# A minibinder on the helical face of a cofactor biosynthesis domain

The surface covered by the binder in this study consisted of two helical stretches, the loops that follow them and the start of a strand. It belonged to a dinitrogenase iron-molybdenum cofactor biosynthesis domain-containing protein from Phycisphaerales.

Target sequence: MLLRIAIPTVDGQFSPHFGKCDGLYICEFNPQTRVVVNPRIVTRPAHTKLHDLGHMLLELSVDMVLGGGMNPNTVANLESVGIDCCLGMSGKTPLDVLHNYDHNPDQERSNICPGVQNPNYQCKYDC

Starting minibinder, 64 residues: SPEYDAGTEAGRINFFASSIELASSPGILERLLRRLPPEEIRAKLSPRVRARFEELLARQRAAQ

Computed backbone of the complex, before any changes:
């Protein structure tokens, strides 16, 4: 069974901040065979707001986002429409991030957005 | 930017409602229905958006 994975990018590299991405690495991944199918980057249109980026994921039929930090409100929105968010990921390239996820898919990870650890913190960037 | 404020219940309902309006494509509606039964979807929607949702469901059934 294939999962459609989205990984936020800036200039083709993994972006630890979901809201700051300029593109999304998209692929279909088989967790049993570990085969990656149809890898591609979809460019984020200029001036796309966080809500519209979430709708873009839905239009792309994304099952799961592998990210570093994401605004907790954005996490709640994506999960409300059935898009899973696996956060606290790291890696240089999107493929590195996917490989790190697949190596330990049940690993406990935490959202690295500063607003998660400090409720008085205002995120200066759209995480 | 906190446009479409997702930190409140109203913001979550607004995002979910706009997702239903976007779901005019068959693939999006099918994915939403795989994850949530129609009665749970109806419960989250205002009367206006619920009417849109029912229209989309009727179109999907007619196309089968």
């Amino acid at each position: 069974m294939l999962l459609r994975i989205a990984i936020p990018t800036v200039d083709g590299q993994f972006s630890p901040h979901f809201g700051k991405c300029d593109g999304l690495y998209i692929c279909e991944f088989n967790p049993q065979t570990r085969v990656v199918v149809n890898p591609r980057i979809v460019t984020r249109p200029a001036h796309t707001k966080l809500h519209d980026l979430g709708h873009m994921l839905l239009e792309l039929s994304v099952d799961m986002v592998l990210g570093g930090g994401m605004n907790p409100n954005t996490v709640a929105n994506l999960e409300s429409v059935g898009i899973d968010c696996c956060l606290g990921m790291s890696g240089k390239t999107p493929l590195d991030v996917l490989h790190n996820y697949d190596h330990n898919p049940d690993q406990e990870r935490s959202n690295i957005c500063p607003g998660v650890q400090n409720p008085n913190y205002q995120c200066k960037y759209d995480c | 930017s906190p446009e479409y404020d997702a930190g409140t219940e109203a913001g979550r309902i607004n995002f979910f409602a706009s997702s239903i309006e976007l779901a005019s494509s068959p693939g999006i509606l099918e994915r939403l229905l795989r994850r949530l039964p129609p009665e749970e979807i109806r419960a989250k929607l205002s009367p206006r958006v619920r009417a849109r949702f029912e229209e989309l469901l009727a179109r999907q059934r007619a196309a089968q």

All structures were modeled rather than measured, so every effect on binding should be read as a prediction. In each trial, a script made one or two substitutions in the running best, and the variant was compared with that design. The starting design had no reliable placement on the target.

## The binder's first two helices

Trial 1 introduced F15G, which was predicted to weaken binding. The substitution removed an aromatic ring from the binder's first helix. Neither design could be placed with confidence, so contacts could not explain the result, although glycine generally destabilizes helices and offers little surface to bury. The starting design remained the running best.

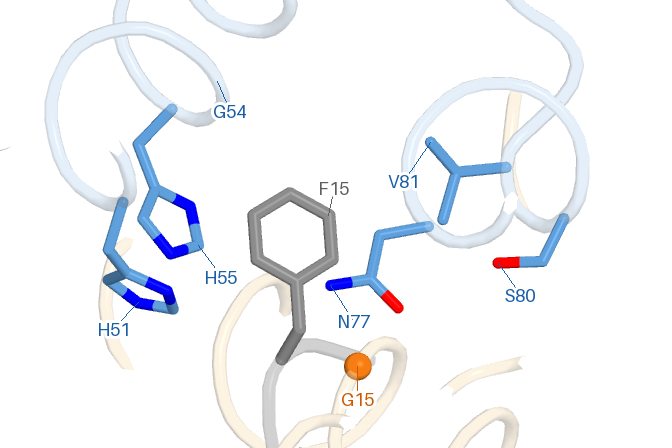
F15G, with the old side chain in gray, the new residue in orange and target residues including His51, Asn77 and Val81 in blue. Here and below, any dashes link polar atoms that lie close in one sampled model; the text follows the consensus of the predictions, so the two can differ.

In trial 2, R12Y and I28P together were predicted to diminish binding. The binder's first helix exchanged a positive charge for an aromatic ring, and its second received a proline. Placement was again uncertain. Proline lacks the backbone hydrogen that helices use for hydrogen bonding and may have distorted the second helix, but its effect was not isolated.

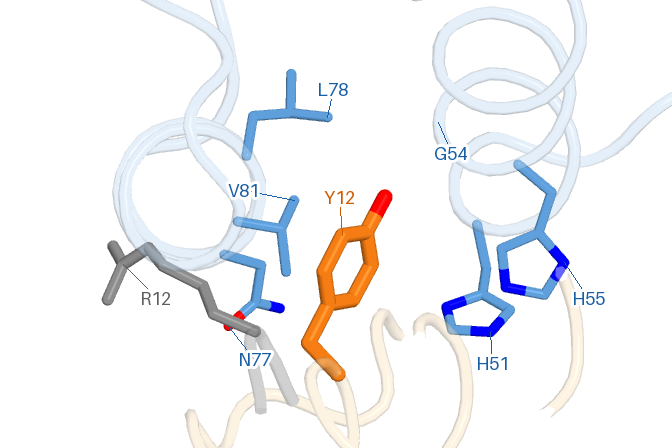
R12Y near target His51, His55 and Asn77, with the old binder superimposed on the new placement.

Trial 3 combined R31H with L36Q and was predicted to strengthen binding. The binder now had a well-defined position. Its His31, in the second helix, lay against target Leu58, Ser61, Val62 and Gly82, and formed hydrogen bonds to Asp63 and the backbone of Val62. Binder Gln36, in a loop, only grazed target Ser80.

A compact ring with polar nitrogens plausibly suited this mixed surface better than a long, flexible arginine, although the gain belonged to the pair. Both substitutions were carried forward.

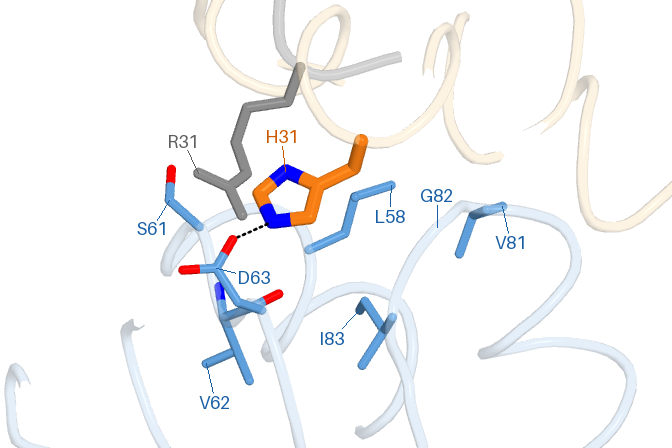
R31H among target Leu58, Ser61, Val62, Asp63 and Gly82.

## Along the target's helices

The pairing of S1D and F15I in trial 4 was predicted to weaken binding greatly. In the running best, binder Ser1 merely brushed target His51, whereas Phe15 spanned both target helices, meeting His51, Gly54, His55, Asn77 and Val81. The variant had no dependable placement. Exchanging that broad ring for a branched side chain seemed the likelier cause, though the new charge at the chain's start could have contributed.

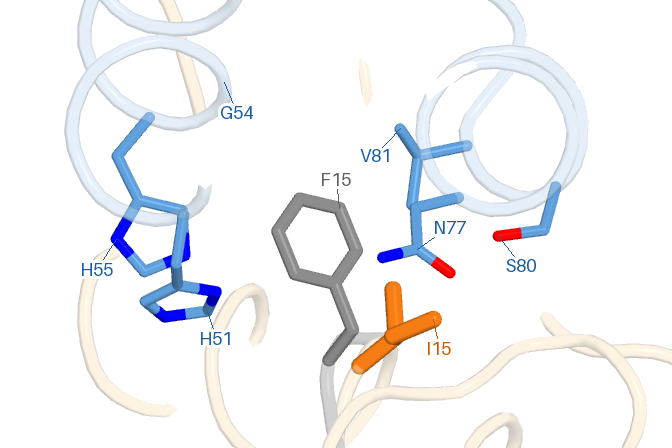
F15I with target His51, Gly54, His55, Asn77 and Val81.

Trial 5 tested A6S with L32E, a combination predicted to diminish binding sharply. Binder Ala6, in the N-terminal loop, had rested on target Asn73, and Leu32, in the second helix, on target Val81. Both nonpolar side chains became polar, and the binder's position became uncertain. Pressing a glutamate against valine would cost it water without supplying a polar partner, which may explain part of the loss.

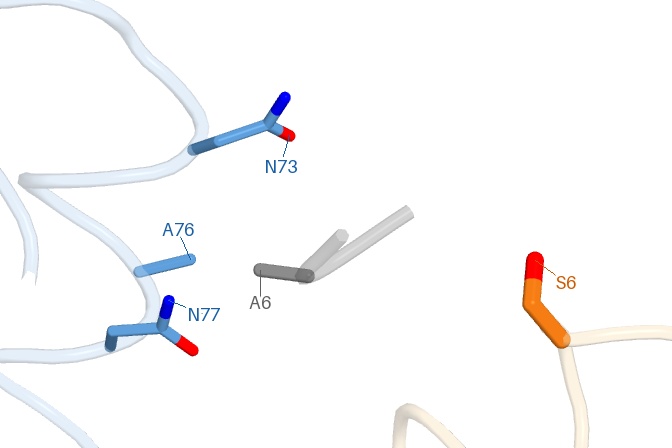
A6S beside target Asn73, Ala76 and Asn77, with the variant overlaid on the earlier design's position.

F15K and H31T, made together in trial 6, were predicted to weaken binding substantially. Binder Phe15 had bridged the target's helices, while His31 had hydrogen-bonded to the target loop at Val62 and Asp63. With both rings gone, no reliable complex emerged. Lysine probably fitted poorly beside target Val81, and threonine may have been too short to reach histidine's partners.

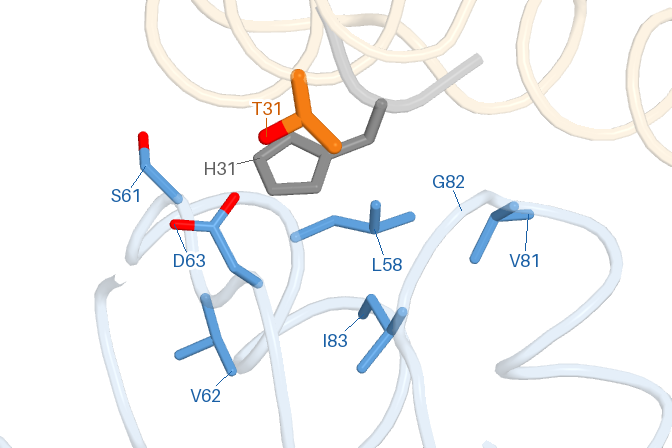
H31T with target Leu58, Val62, Asp63 and Gly82.

Trial 7 made the single substitution L29A, which was predicted to diminish binding. Binder Leu29, in the second helix, had no consistent contact with the target, yet the variant could not be placed reliably. Interface contacts did not explain this. The leucine may have supported the binder's own fold.

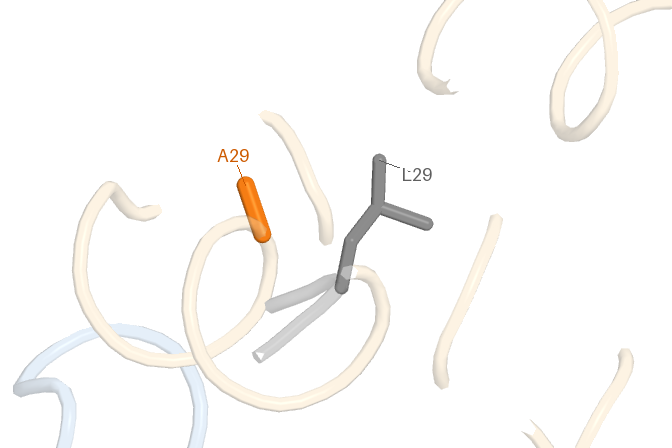
L29A, with the variant overlaid on the earlier design's position and no target residue near enough to draw.

In trial 8, L22K was predicted to weaken binding. Leu22, in the binder's first helix, had leaned against target His55, and with lysine there the arrangement of the complex became uncertain. In this sequence background, a flexible, charged side chain may have held the histidine ring less steadily than leucine did.

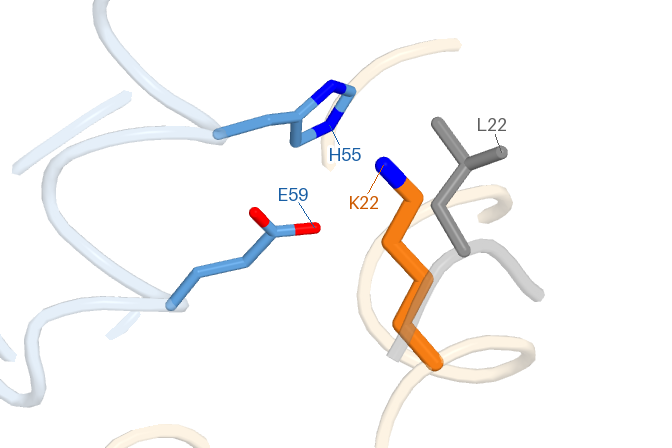
L22K near target His55 and Glu59.

A6K followed in trial 9 and was predicted to diminish binding. The small binder Ala6 had sat against target Asn73, and the lysine variant lacked a clear position. Both replacements tried here were larger and more polar than alanine, suggesting that the loop benefited from a small nonpolar residue, although only lysine was tested alone.

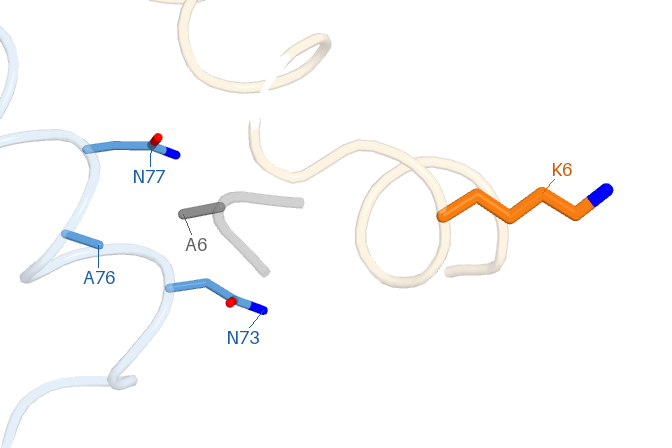
A6K near target Asn73, Ala76 and Asn77, with the variant superimposed on the earlier design's placement.

Trial 10 joined Y4W to L22D, and the pair was predicted to weaken binding markedly. Tyr4, in the binder's N-terminal loop, had lain against target His51 while its backbone hydrogen-bonded to Asn77. Binder Leu22 had covered target His55. The variant could not be positioned with confidence. A bulkier ring may have displaced the loop, or the short, charged aspartate may have given up the contact with His55.

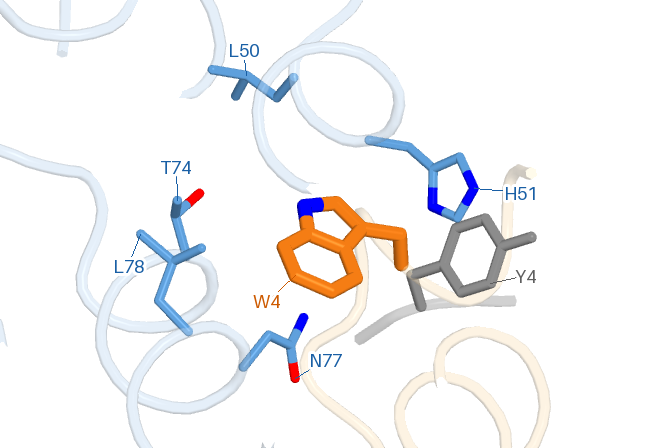
Y4W among target Leu50, His51, Thr74, Asn77 and Leu78.

For trial 11, I28Y and Q36V were predicted to diminish binding. Ile28, in the binder's second helix, had made a hydrophobic contact with target Leu58, while Gln36 had only skimmed target Ser80. The variant's placement was unresolved, perhaps because tyrosine was too large for the space beside Leu58. The design from trial 3 was still the running best.

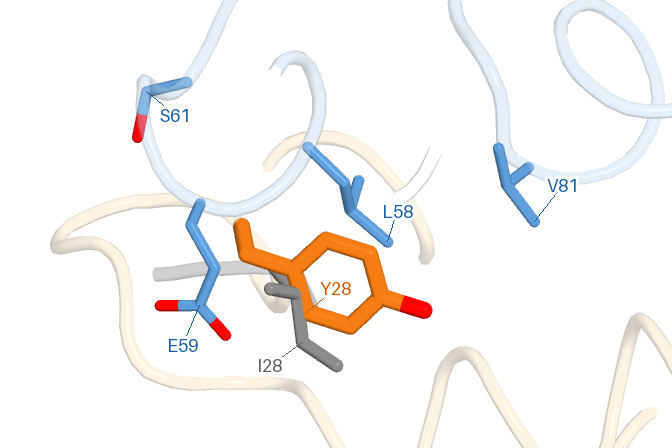
I28Y near target Leu58, Glu59 and Val81, with the variant overlaid on the earlier design's position.

Trial 12 introduced F15Y alone, and it was predicted to boost binding greatly. Binder Tyr15 retained contact with target His51, Asn77 and Val81, though no longer with Gly54 or His55. The backbones of binder Tyr4 and Ala6 gained hydrogen bonds to target Asn73. Meanwhile, Ala6 lost its packing against Asn73, as did binder Arg35 against target Glu79.

Tyrosine preserved the flat ring and added a hydroxyl, for which no hydrogen bond to the target was identified. The benefit may therefore have been indirect, through a shift that seated the N-terminal loop better. This variant became the running best.

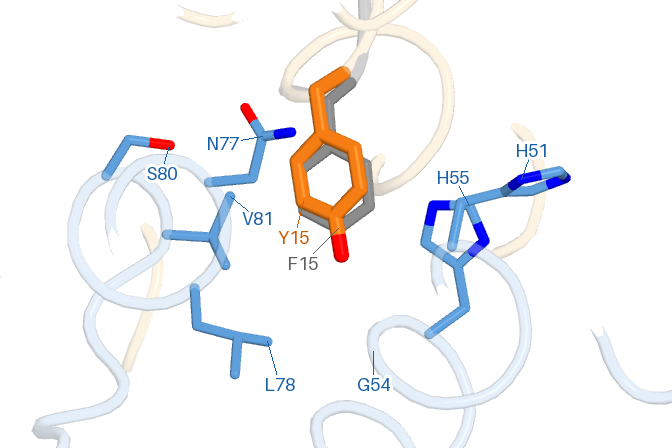
F15Y with target His51, Gly54, His55, Asn77 and Val81.

In trial 13, Y15Q with H31K was predicted to weaken binding severely. The binder gave up the ring that met target His51, Asn77 and Val81, along with the ring that hydrogen-bonded to Val62 and Asp63, and its position became uncertain. Glutamine can form hydrogen bonds and lysine could in principle pair with Asp63, so the result suggested that shape mattered at one or both sites.

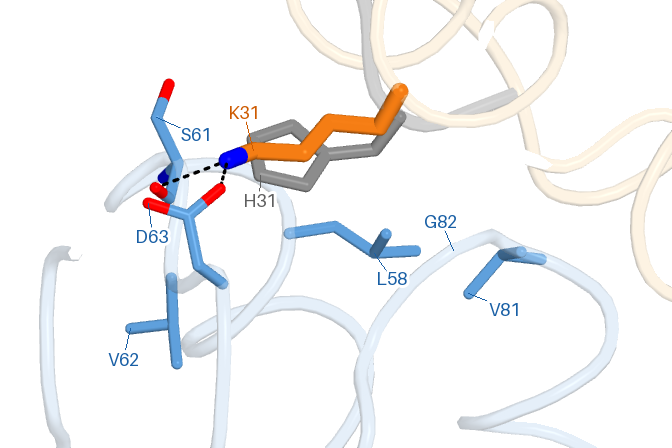
H31K beside target Leu58, Val62, Asp63 and Gly82.

## Around target Leu58 and the neighboring loops

Trial 14 brought L22K together with I28V and was predicted to strengthen binding. The partners stayed the same: binder Lys22 lay against target His55, and Val28 against target Leu58. Lysine can pack through its hydrocarbon stem, and valine, one carbon smaller than isoleucine, may have let the second helix sit more comfortably.

L22K alone had been unfavorable in trial 8. Either valine outweighed that cost or the Tyr15 background accommodated lysine better, and the contacts could not distinguish these readings. Both substitutions entered the running best.

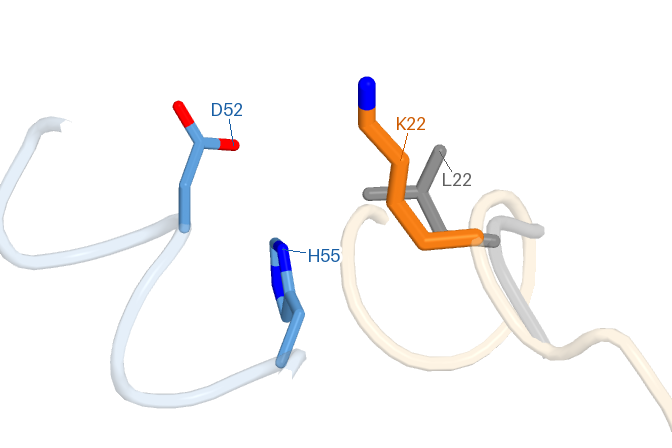
L22K near target Asp52 and His55.

D5N and V28A, in trial 15, were predicted to diminish binding strongly. Binder residue 5, in the N-terminal loop, only brushed target Asn73 in either form. Ala28 met target Glu59 instead of Leu58, and binder Ser25 gained hydrogen bonds to Glu59. However, binder Tyr15 lost contact with target His51, and His31 with target Gly82. Alanine may have been too small to hold the helix in register, and the new hydrogen bonds apparently did not compensate.

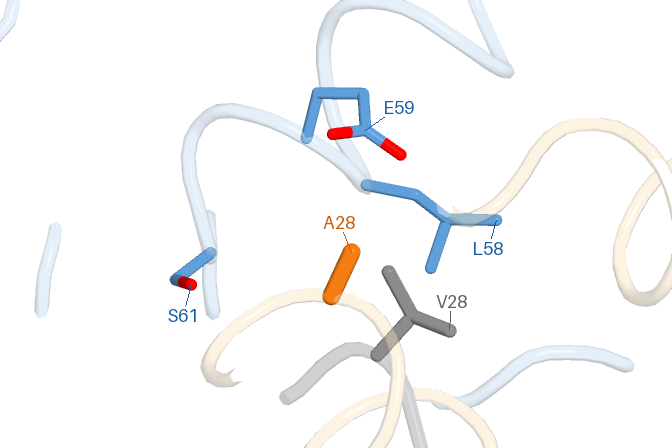
V28A with target Leu58, Glu59 and Ser61.

Trial 16 tested E30D, which was predicted to leave binding essentially unchanged. Glu30, in the binder's second helix, had placed a negative charge near target Asp63, whereas the shorter aspartate made no lasting contact. Any relief from repulsion was perhaps small, or offset by aspartate's lower tendency to form helices. The running best kept Glu30.

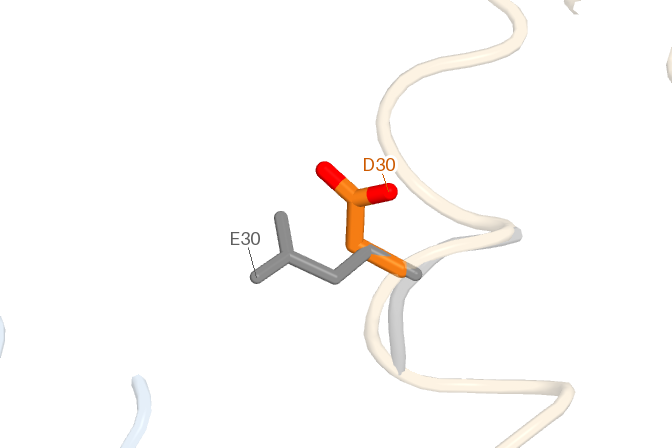
E30D, with no target residue close enough to be shown.

In trial 17, the combination of V28I and R34E was predicted to weaken binding greatly. Binder residue 28 still touched target Leu58. Arg34, also in the second helix, had formed a salt bridge with target Asp63, rested against Gly82 and hydrogen-bonded to its backbone. Glu34 scarcely reached Gly82, although binder Arg35 gained a contact there. Reversing the charge beside Asp63 was probably costly, but the return to isoleucine could also have contributed.

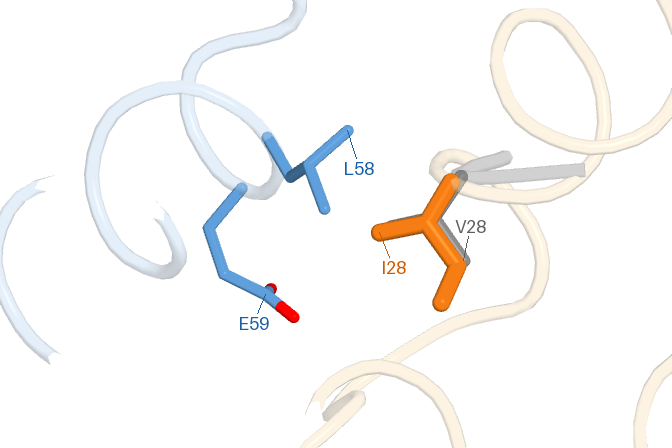
V28I beside target Leu58 and Glu59.

Trial 18 paired Y15A with V28M and was predicted to diminish binding sharply. Binder Tyr15 had covered target His51, Asn77 and Val81, and Val28 had fitted against target Leu58. The variant had no trustworthy placement. Alanine presumably could not fill the ring's space, while the longer methionine may have crowded Leu58. Neither substitution was kept.

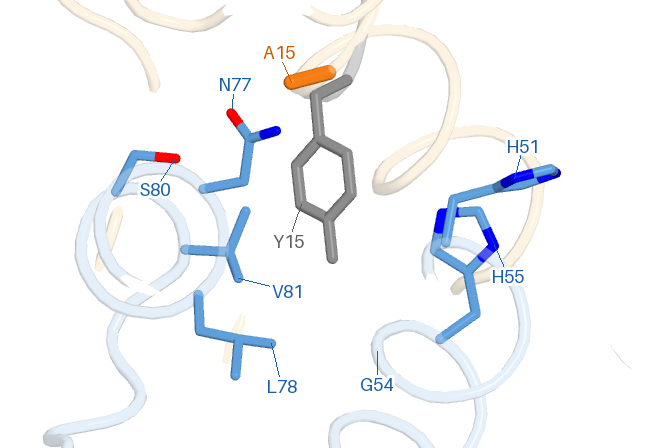
Y15A near target His51, Asn77 and Val81, with the variant superimposed on the earlier design's placement.

## The interface as a whole

The best design overall came from trial 14 and carried F15Y, L22K, I28V, R31H and L36Q. It was predicted to bind far more strongly than the starting design, and its interface was modeled with confidence.

Final sequence: SPEYDAGTEAGRINYFASSIEKASSPGVLEHLLRRQPPEEIRAKLSPRVRARFEELLARQRAAQ

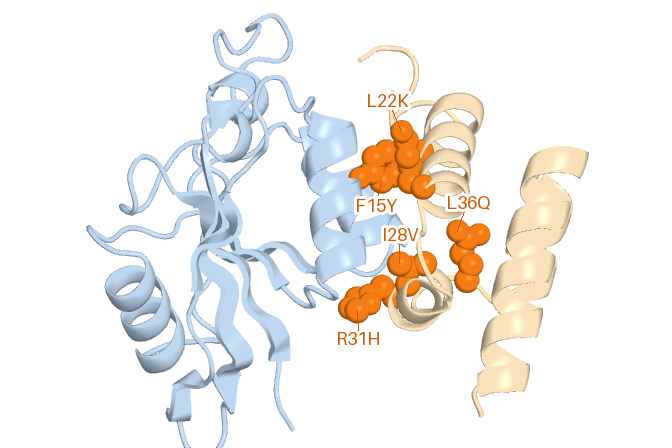
The whole final complex, with the target in pale blue, the binder in pale orange and side chains that differ from the start as orange spheres.

The predictions favored two rings on the binder. At position 15, an aromatic side chain, preferably tyrosine, bridged target His51, Asn77 and Val81. At position 31, histidine combined packing against target Leu58, Ser61 and Gly82 with hydrogen bonds to Asp63 and the Val62 backbone. Between them lay hydrophobic contacts, with a medium-sized branched residue such as valine at position 28 against target Leu58, and binder Phe16 and Leu32 against target Val81. The preferences at positions 28, 31 and 32 rested on paired substitutions.

Polar contacts bordered this center. Binder Arg34 and Arg35 formed salt bridges with target Asp63 and Asp84, while binder Ser18 and Ser24 hydrogen-bonded to target His55 and Glu59. The backbone of the binder loop bearing Tyr4 and Ala6 engaged target Asn73 and Asn77. Position 22 reached target His55 with leucine or, depending on the surrounding sequence, lysine.

The predictions disfavored designs that removed either ring, placed an acidic residue at position 22, 32 or 34, enlarged Ala6, or made residue 28 much smaller or bulkier. They also disfavored trimming Leu29, even though it made no consistent contact with the target.